Editing a nanobody against a Streptomyces ABM domain-containing protein

Target, an ABM domain-containing protein from an unclassified Streptomyces: MPFHVRLRFGPPPSPAITGTWDSEATAERKFRGFIGRYGSRADVRIELLEETADGQLIVVRRWTKDHGEETRPRS

Starting nanobody, numbered sequentially like the target: QVQLQESGGGLVQAGGSLRLSCAASGGTSSLAIMGWFRQAPGKEREFVAASNKFLELTYYADSVRGRFTISRDNAKNTVYLEMNSLKPEDTAVYYCAASEDRDSLEVTPSRFQFWGQGTQVTVSS

Structure prediction before any mutation:
Amino acid sequence: MPFHVRLRFGPPPSPAITGTWDSEATAERKFRGFIGRYGSRADVRIELLEETADGQLIVVRRWTKDHGEETRPRS
Amino acid sequence: QVQLQESGGGLVQAGGSLRLSCAASGGTSSLAIMGWFRQAPGKEREFVAASNKFLELTYYADSVRGRFTISRDNAKNTVYLEMNSLKPEDTAVYYCAASEDRDSLEVTPSRFQFWGQGTQVTVSS
């Protein structure tokens, strides 16, 4: 199951920027690395996504400069 | 000298699909970003999609997200644009572009050093 990191700089229609990796550990490492490189930019949103078996994308973690890292509770 | 050669353009009915290719030659190991812009008559050149091999990221303009897919074959120094669900509004000359800037997430034309000559895509209603 692939894992994704999605970045956006500014509100839509700004480009959607995505990376995809096979392992959760790699995707989480990339997520933190992008926060380190880009997280201080005022309009950045960085999200870690999990793909469900039926193909839906769920935001598991999110970074913004104003709120820092936020984690979605799993049900 | 880096050279970019597009292929795969043509005429297609609305709802159809096309696959564009862009092959890079000459000094290509430093190319970080390869991607596509397009320009319709009377309009400014606009970003479509790109792939950054160092950051392992893909970029899509909001207007094409979900319909276009970019992929990259680093062994062949080639980038592909799979265009599905084409609309008359997608009619344009499509330009391949490349940049050596490994860390940029900005996709304006000024960020790209190398350009192809363009390939025409025409989507009829």

All structures and outcomes here come from computed predictions of the interface, not from measured affinities.

The first variant, L55I+T58L in CDR2, was predicted to be harmful. The binder's L55 had brushed the target's W21, F34, R37 and Y38, and isoleucine no longer reached W21. At position 58, leucine kept the backbone-to-backbone hydrogen bond with target T18 but lost threonine's additional bond to that backbone. Either edit could have been responsible, and the starting design remained the running best.

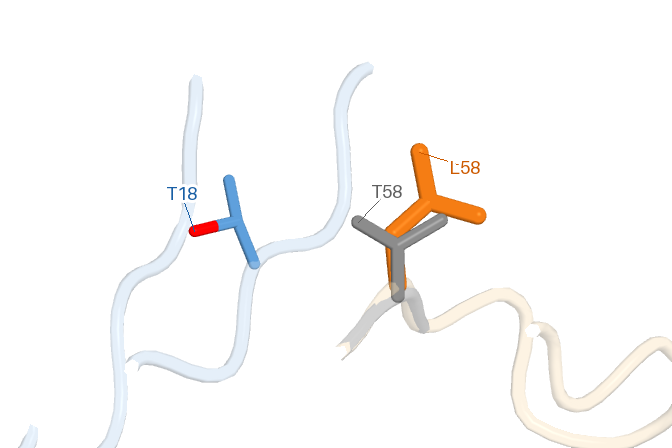
T58L beside target T18, with the old side chain gray, the new one orange and target residues blue. Here and below, any dashes link polar atoms that lie close in one sampled model; a bond that most other predictions lack is treated as absent in the text.

T58S+D103N+L105D greatly reduced predicted binding, leaving no reliable pose. In CDR3, D103 had formed a salt bridge with target R37, which neutral asparagine cannot do, and L105 had rested on the target's F9, I17 and Y38. A carboxylate would plausibly suit that greasy patch poorly, though the three edits could not be separated.

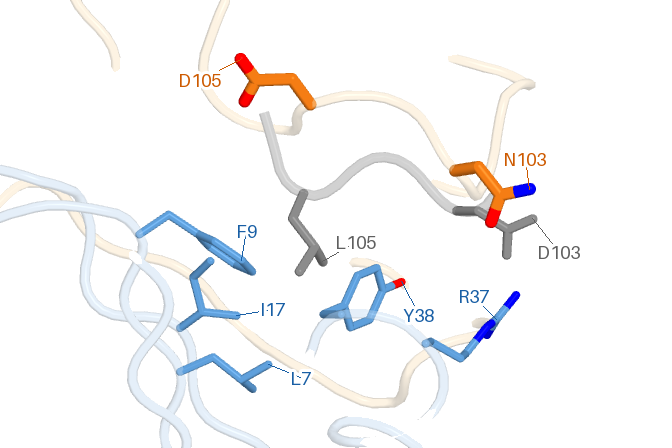
L105D and D103N overlaid on the earlier pose, near target L7, F9, I17, R37 and Y38.

L31I+S110K was predicted to be harmless, but brought no clear gain and was not kept. Neither position, in CDR1 and CDR3 respectively, touched the target consistently before or after.

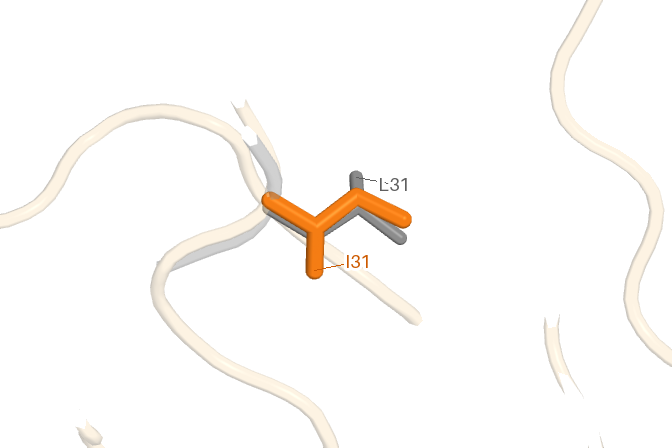
L31I, with no target residue near enough to draw.

E56G, in CDR2, was expected to hurt. The glutamate had lain against target W21, hydrogen-bonded to it and paired with target K30. Glycine only grazed the target from T18 to W21. Losing those interactions probably explained the drop, perhaps along with a more flexible loop.

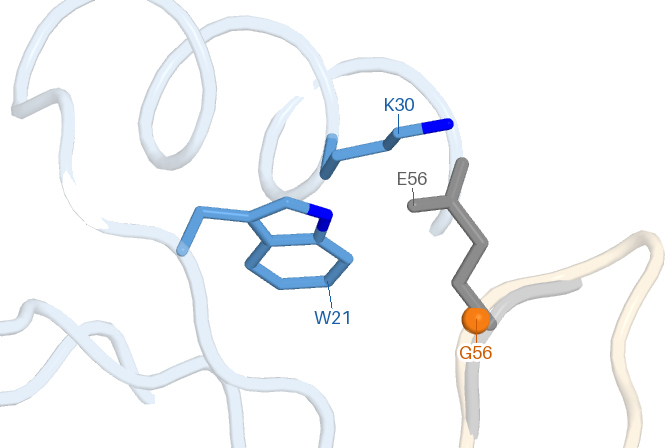
E56G with target W21 and K30.

L55M alone was predicted to be very harmful, and the binder could not be placed with confidence. The light contacts of L55 did not explain so large an effect. Perhaps leucine's branched shape supported CDR2 in a way that flexible methionine could not.

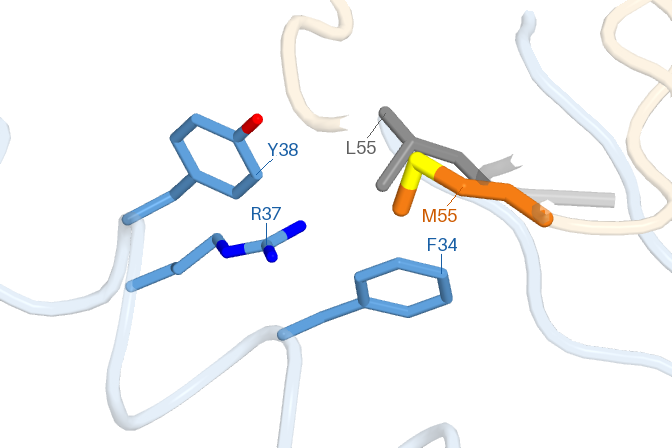
L55M beside target F34, R37 and Y38.

Predicted binding also fell sharply with L57F+R111T, which gave no dependable pose. The binder's L57, in CDR2, had nestled against the target's L7, I17 and F34, whereas R111 in CDR3 had no lasting contact. An aromatic ring too bulky for that site was the likelier cause, although it was not tested alone.

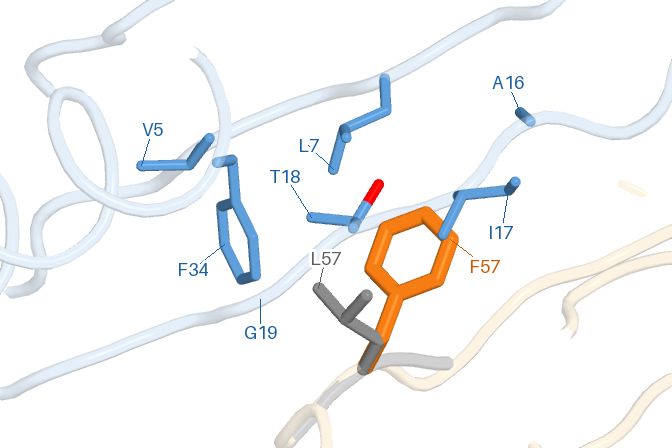
L57F superimposed on the earlier pose, among target residues including L7, I17 and F34.

Q113E left predicted binding essentially unchanged and was not carried forward. This CDR3 position made no steady contact with the target as either residue, so the added charge had no evident partner there.

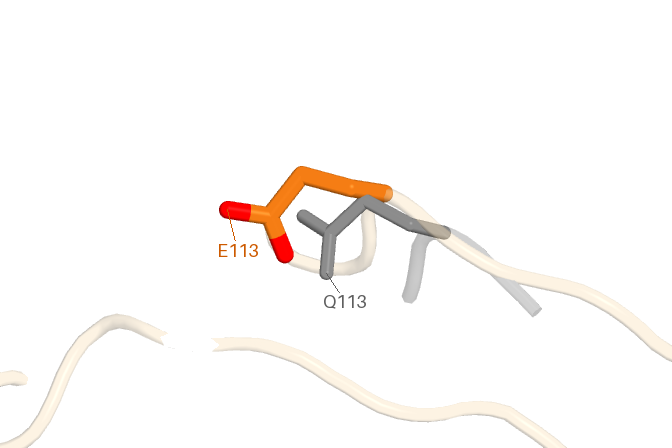
Q113E, with no target residue in drawing range.

Y59I+L105H was expected to hurt badly and yielded no trustworthy complex. Both original residues, Y59 from CDR2 and L105 from CDR3, had packed against target I17. Removing an aromatic ring on one side and adding a more polar one on the other may have spoiled that shared hydrophobic contact.

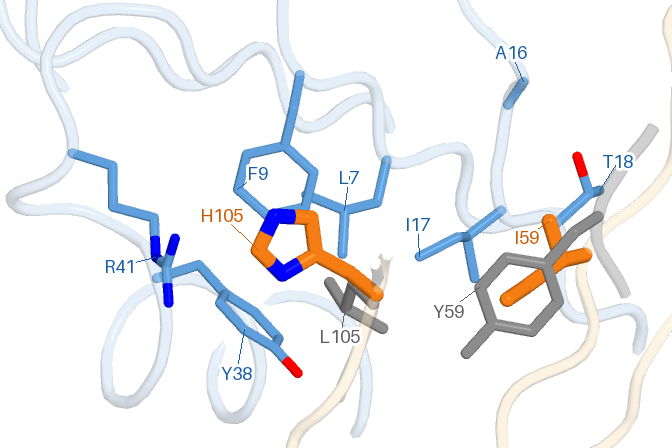
L105H and Y59I near target residues including F9, I17 and Y38.

With E56I+T58S+D103E, predicted binding was greatly reduced and the pose became uncertain. Isoleucine could supply neither the hydrogen bond to target W21 nor the salt bridge to K30. Glutamate at 103 preserved the charge, but its extra length may have misplaced it relative to target R37. No single edit could be blamed.

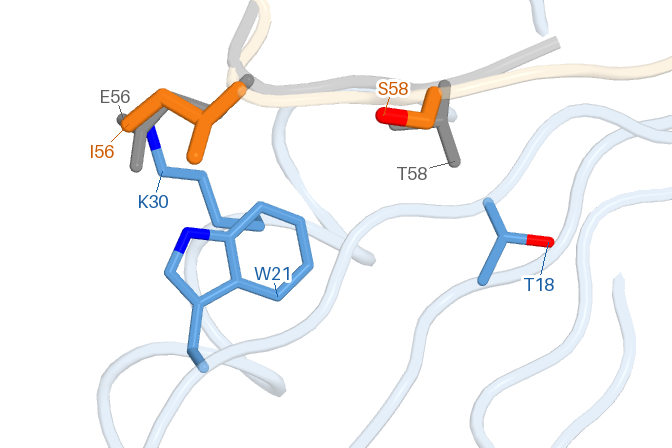
E56I and T58S overlaid on the earlier pose, with target T18, W21 and K30.

L57P+D103H was predicted to be severely harmful, with no convincing placement of the binder. Histidine removed the negative charge facing target R37. Proline removed leucine's reach toward target L7, I17 and F34, and could also have distorted the binder's backbone just before its pairing with target T18.

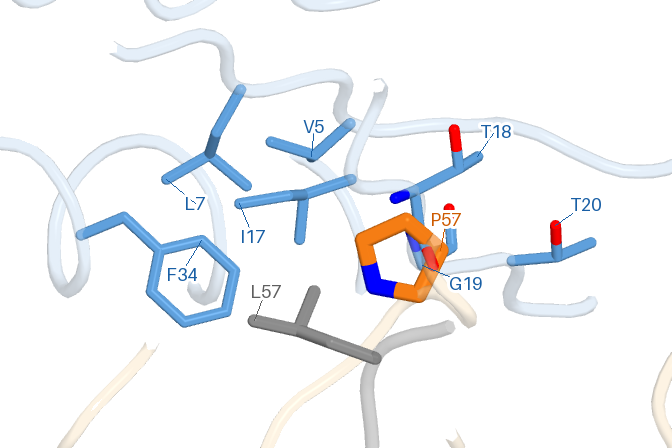
L57P set on the earlier pose, near target residues including L7, I17, T18 and F34.

L57S by itself was expected to hurt greatly, and it too gave no reliable pose. This isolated the importance of position 57. A small polar serine presumably could not cover the hydrophobic surface formed by the target's L7, I17 and F34.

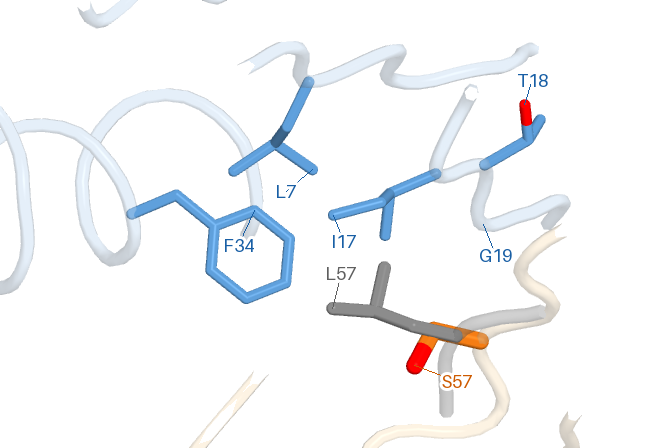
L57S overlaid on the earlier pose, with target L7, I17, T18, G19 and F34.

L55P+L105R reduced predicted binding drastically, and no clear binding mode emerged. Proline may have bent CDR2. Arginine brought a long, positive side chain to a hydrophobic patch close to the target's own R37 and R41. Either change might have been enough.

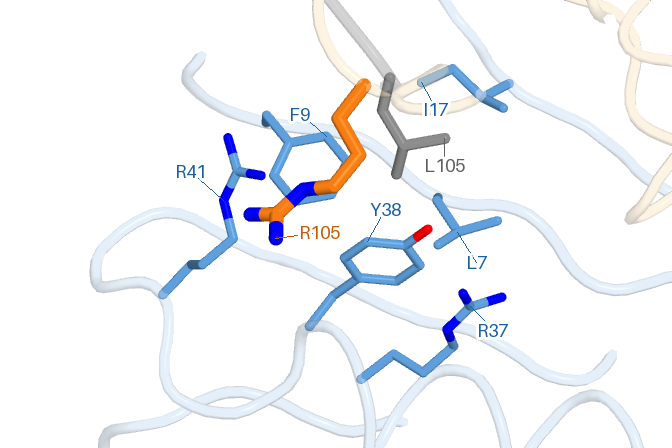
L105R on the earlier pose, near target residues including F9, I17, R37, Y38 and R41.

The single edit T58I was predicted to be very harmful, leaving the complex poorly defined. Threonine had paired with the target's strand at T18, and isoleucine replaced its hydroxyl with a larger, nonpolar group. A preference for small polar residues would fit both this and the earlier T58L variant, though it would not explain why that one kept its pose.

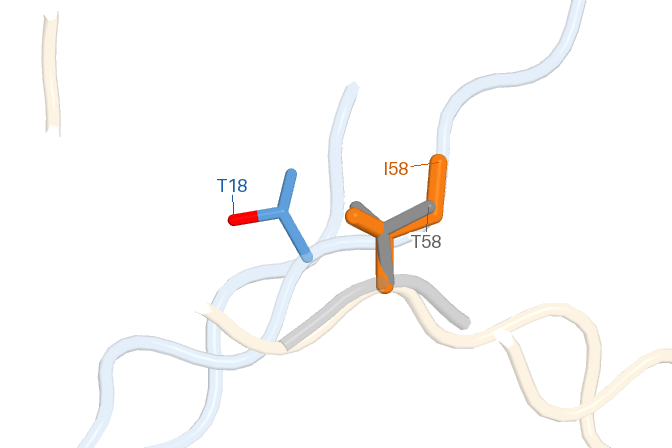
T58I superimposed on the earlier pose beside target T18.

I33L, in CDR1, improved predicted binding and became the running best. Neither residue made steady contact with the target, and the only interface change was that the binder's framework D62 stopped packing against target P13. The contacts did not explain the gain, which may have come from packing within the nanobody.

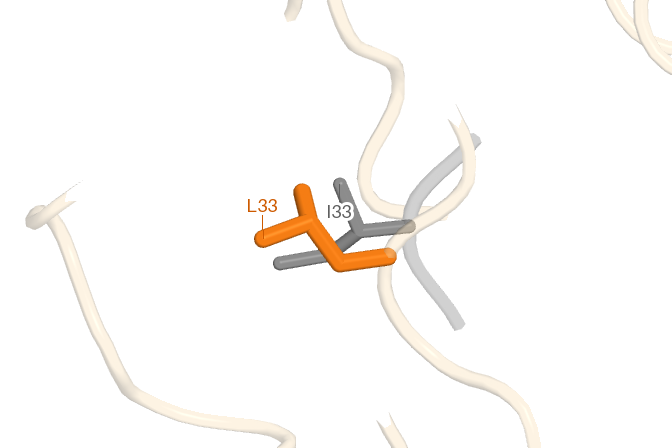
I33L, with no target residue close enough to show.

Added to that design, L31I+T108P was predicted to be helpful, and both edits were carried forward. Neither position held a contact with the target, but the binder's Y59 gained packing on target P15, and its E106 regained the salt bridge to target R41 seen at the start. Proline may have steadied CDR3. L31I had appeared in a neutral variant earlier, but T108P was never tested alone, so the credit remained with the pair.

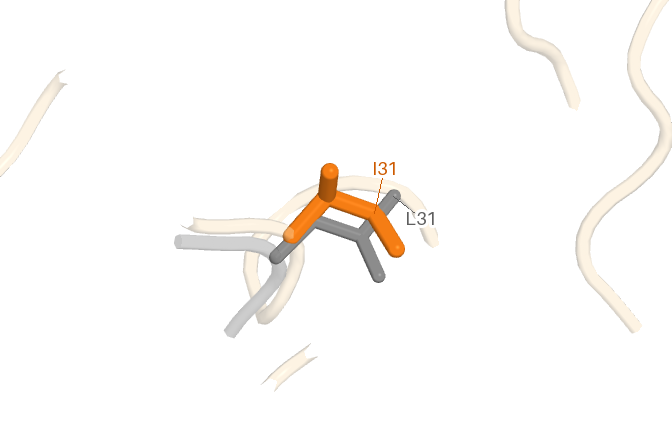
L31I, with no target residue nearby to display.

T58S+E100R+L105P improved predicted binding over that design and became the running best. S58 kept the backbone pairing with target T18 without threonine's additional hydrogen bond, so that bond was evidently dispensable here. Position 100 in CDR3 had no steady target contact before or after. L105 had been packing on target L7, F9, I17 and Y38, whereas proline touched F9 and R41, and the binder's E106 lost its packing on F9. These contacts did not account for the gain. A stiffer CDR3 was one possibility, but no edit was isolated.

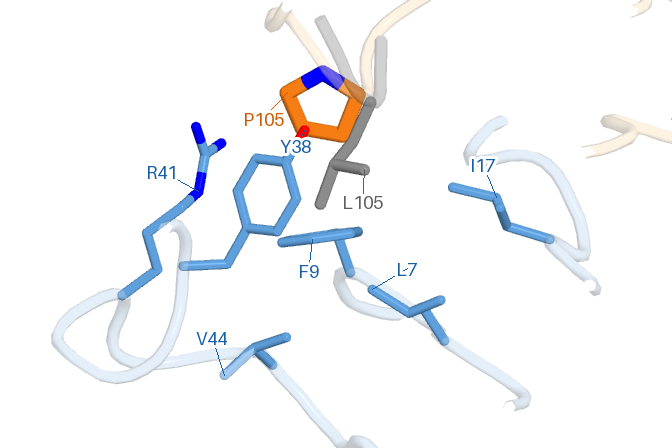
L105P with target L7, F9, I17, Y38, R41 and V44.

L57K+S58R was expected to hurt severely relative to that design, produced no credible pose and was discarded. Lysine put a charge where leucine had met the target's L7, I17 and F34, and arginine put a large, charged side chain at the pairing with T18. Both fitted the earlier pattern at these positions, though their separate effects were unknown.

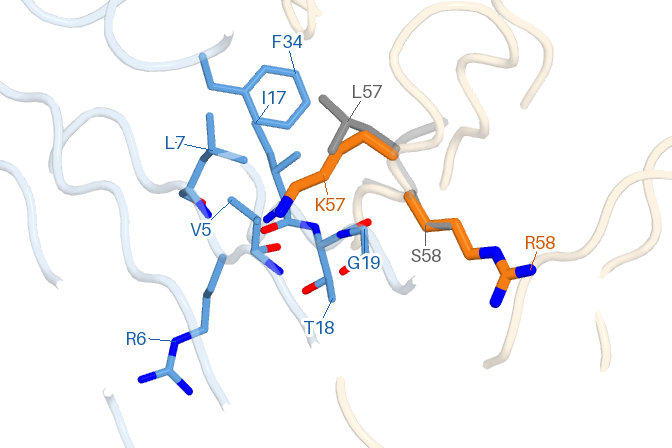
L57K and S58R overlaid on the earlier pose, near target residues including R6, L7, I17, T18 and F34.

The best design overall carried L31I+I33L+T58S+E100R+L105P+T108P. Its predicted binding was greatly improved over the start, and its interface was modelled with confidence.

Final nanobody: QVQLQESGGGLVQAGGSLRLSCAASGGTSSIALMGWFRQAPGKEREFVAASNKFLELSYYADSVRGRFTISRDNAKNTVYLEMNSLKPEDTAVYYCAASRDRDSPEVPPSRFQFWGQGTQVTVSS

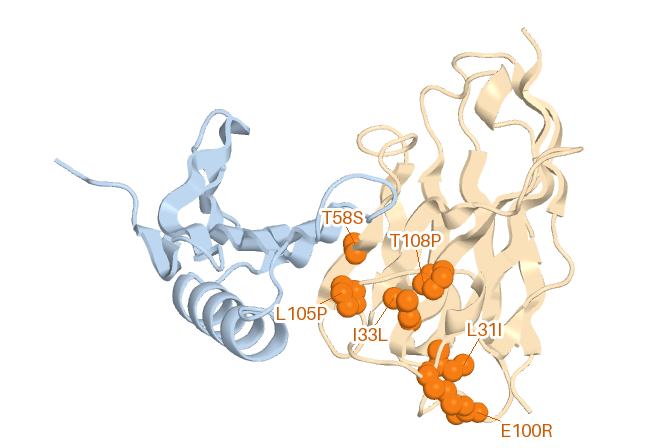
The whole final complex, with the target pale blue, the binder pale orange and side chains that differ from the start as orange spheres.

For this target, the predictions favored a binder that paired its backbone with the target's strand, through position 58 to T18 and framework Y60 to A16. Beside that pairing they favored leucine at 57, against target L7, I17 and F34, and a small hydroxyl-bearing residue at 58. Leucine was also preferred at 55, next to target R37, while the binder's Y59 and V107 covered target P15, with Y59 also on I17.

Around this core, acidic binder residues met the target's positive charges: E56 with K30, D62 with R8, D103 with R37 and E106 with R41. Only E56 was tested alone, and removing its side chain reduced predicted binding. Position 105 accommodated nonpolar leucine or proline against target F9, and the improved variants included prolines in CDR3 and a subtle CDR1 edit away from the contact surface.

The predictions argued most directly against serine at 57, isoleucine at 58, methionine at 55 and glycine at 56. On the weaker evidence of combined edits, they also disfavored aromatic, charged or proline residues at 57, other large side chains at 58, polar or charged residues at 105, and replacing D103.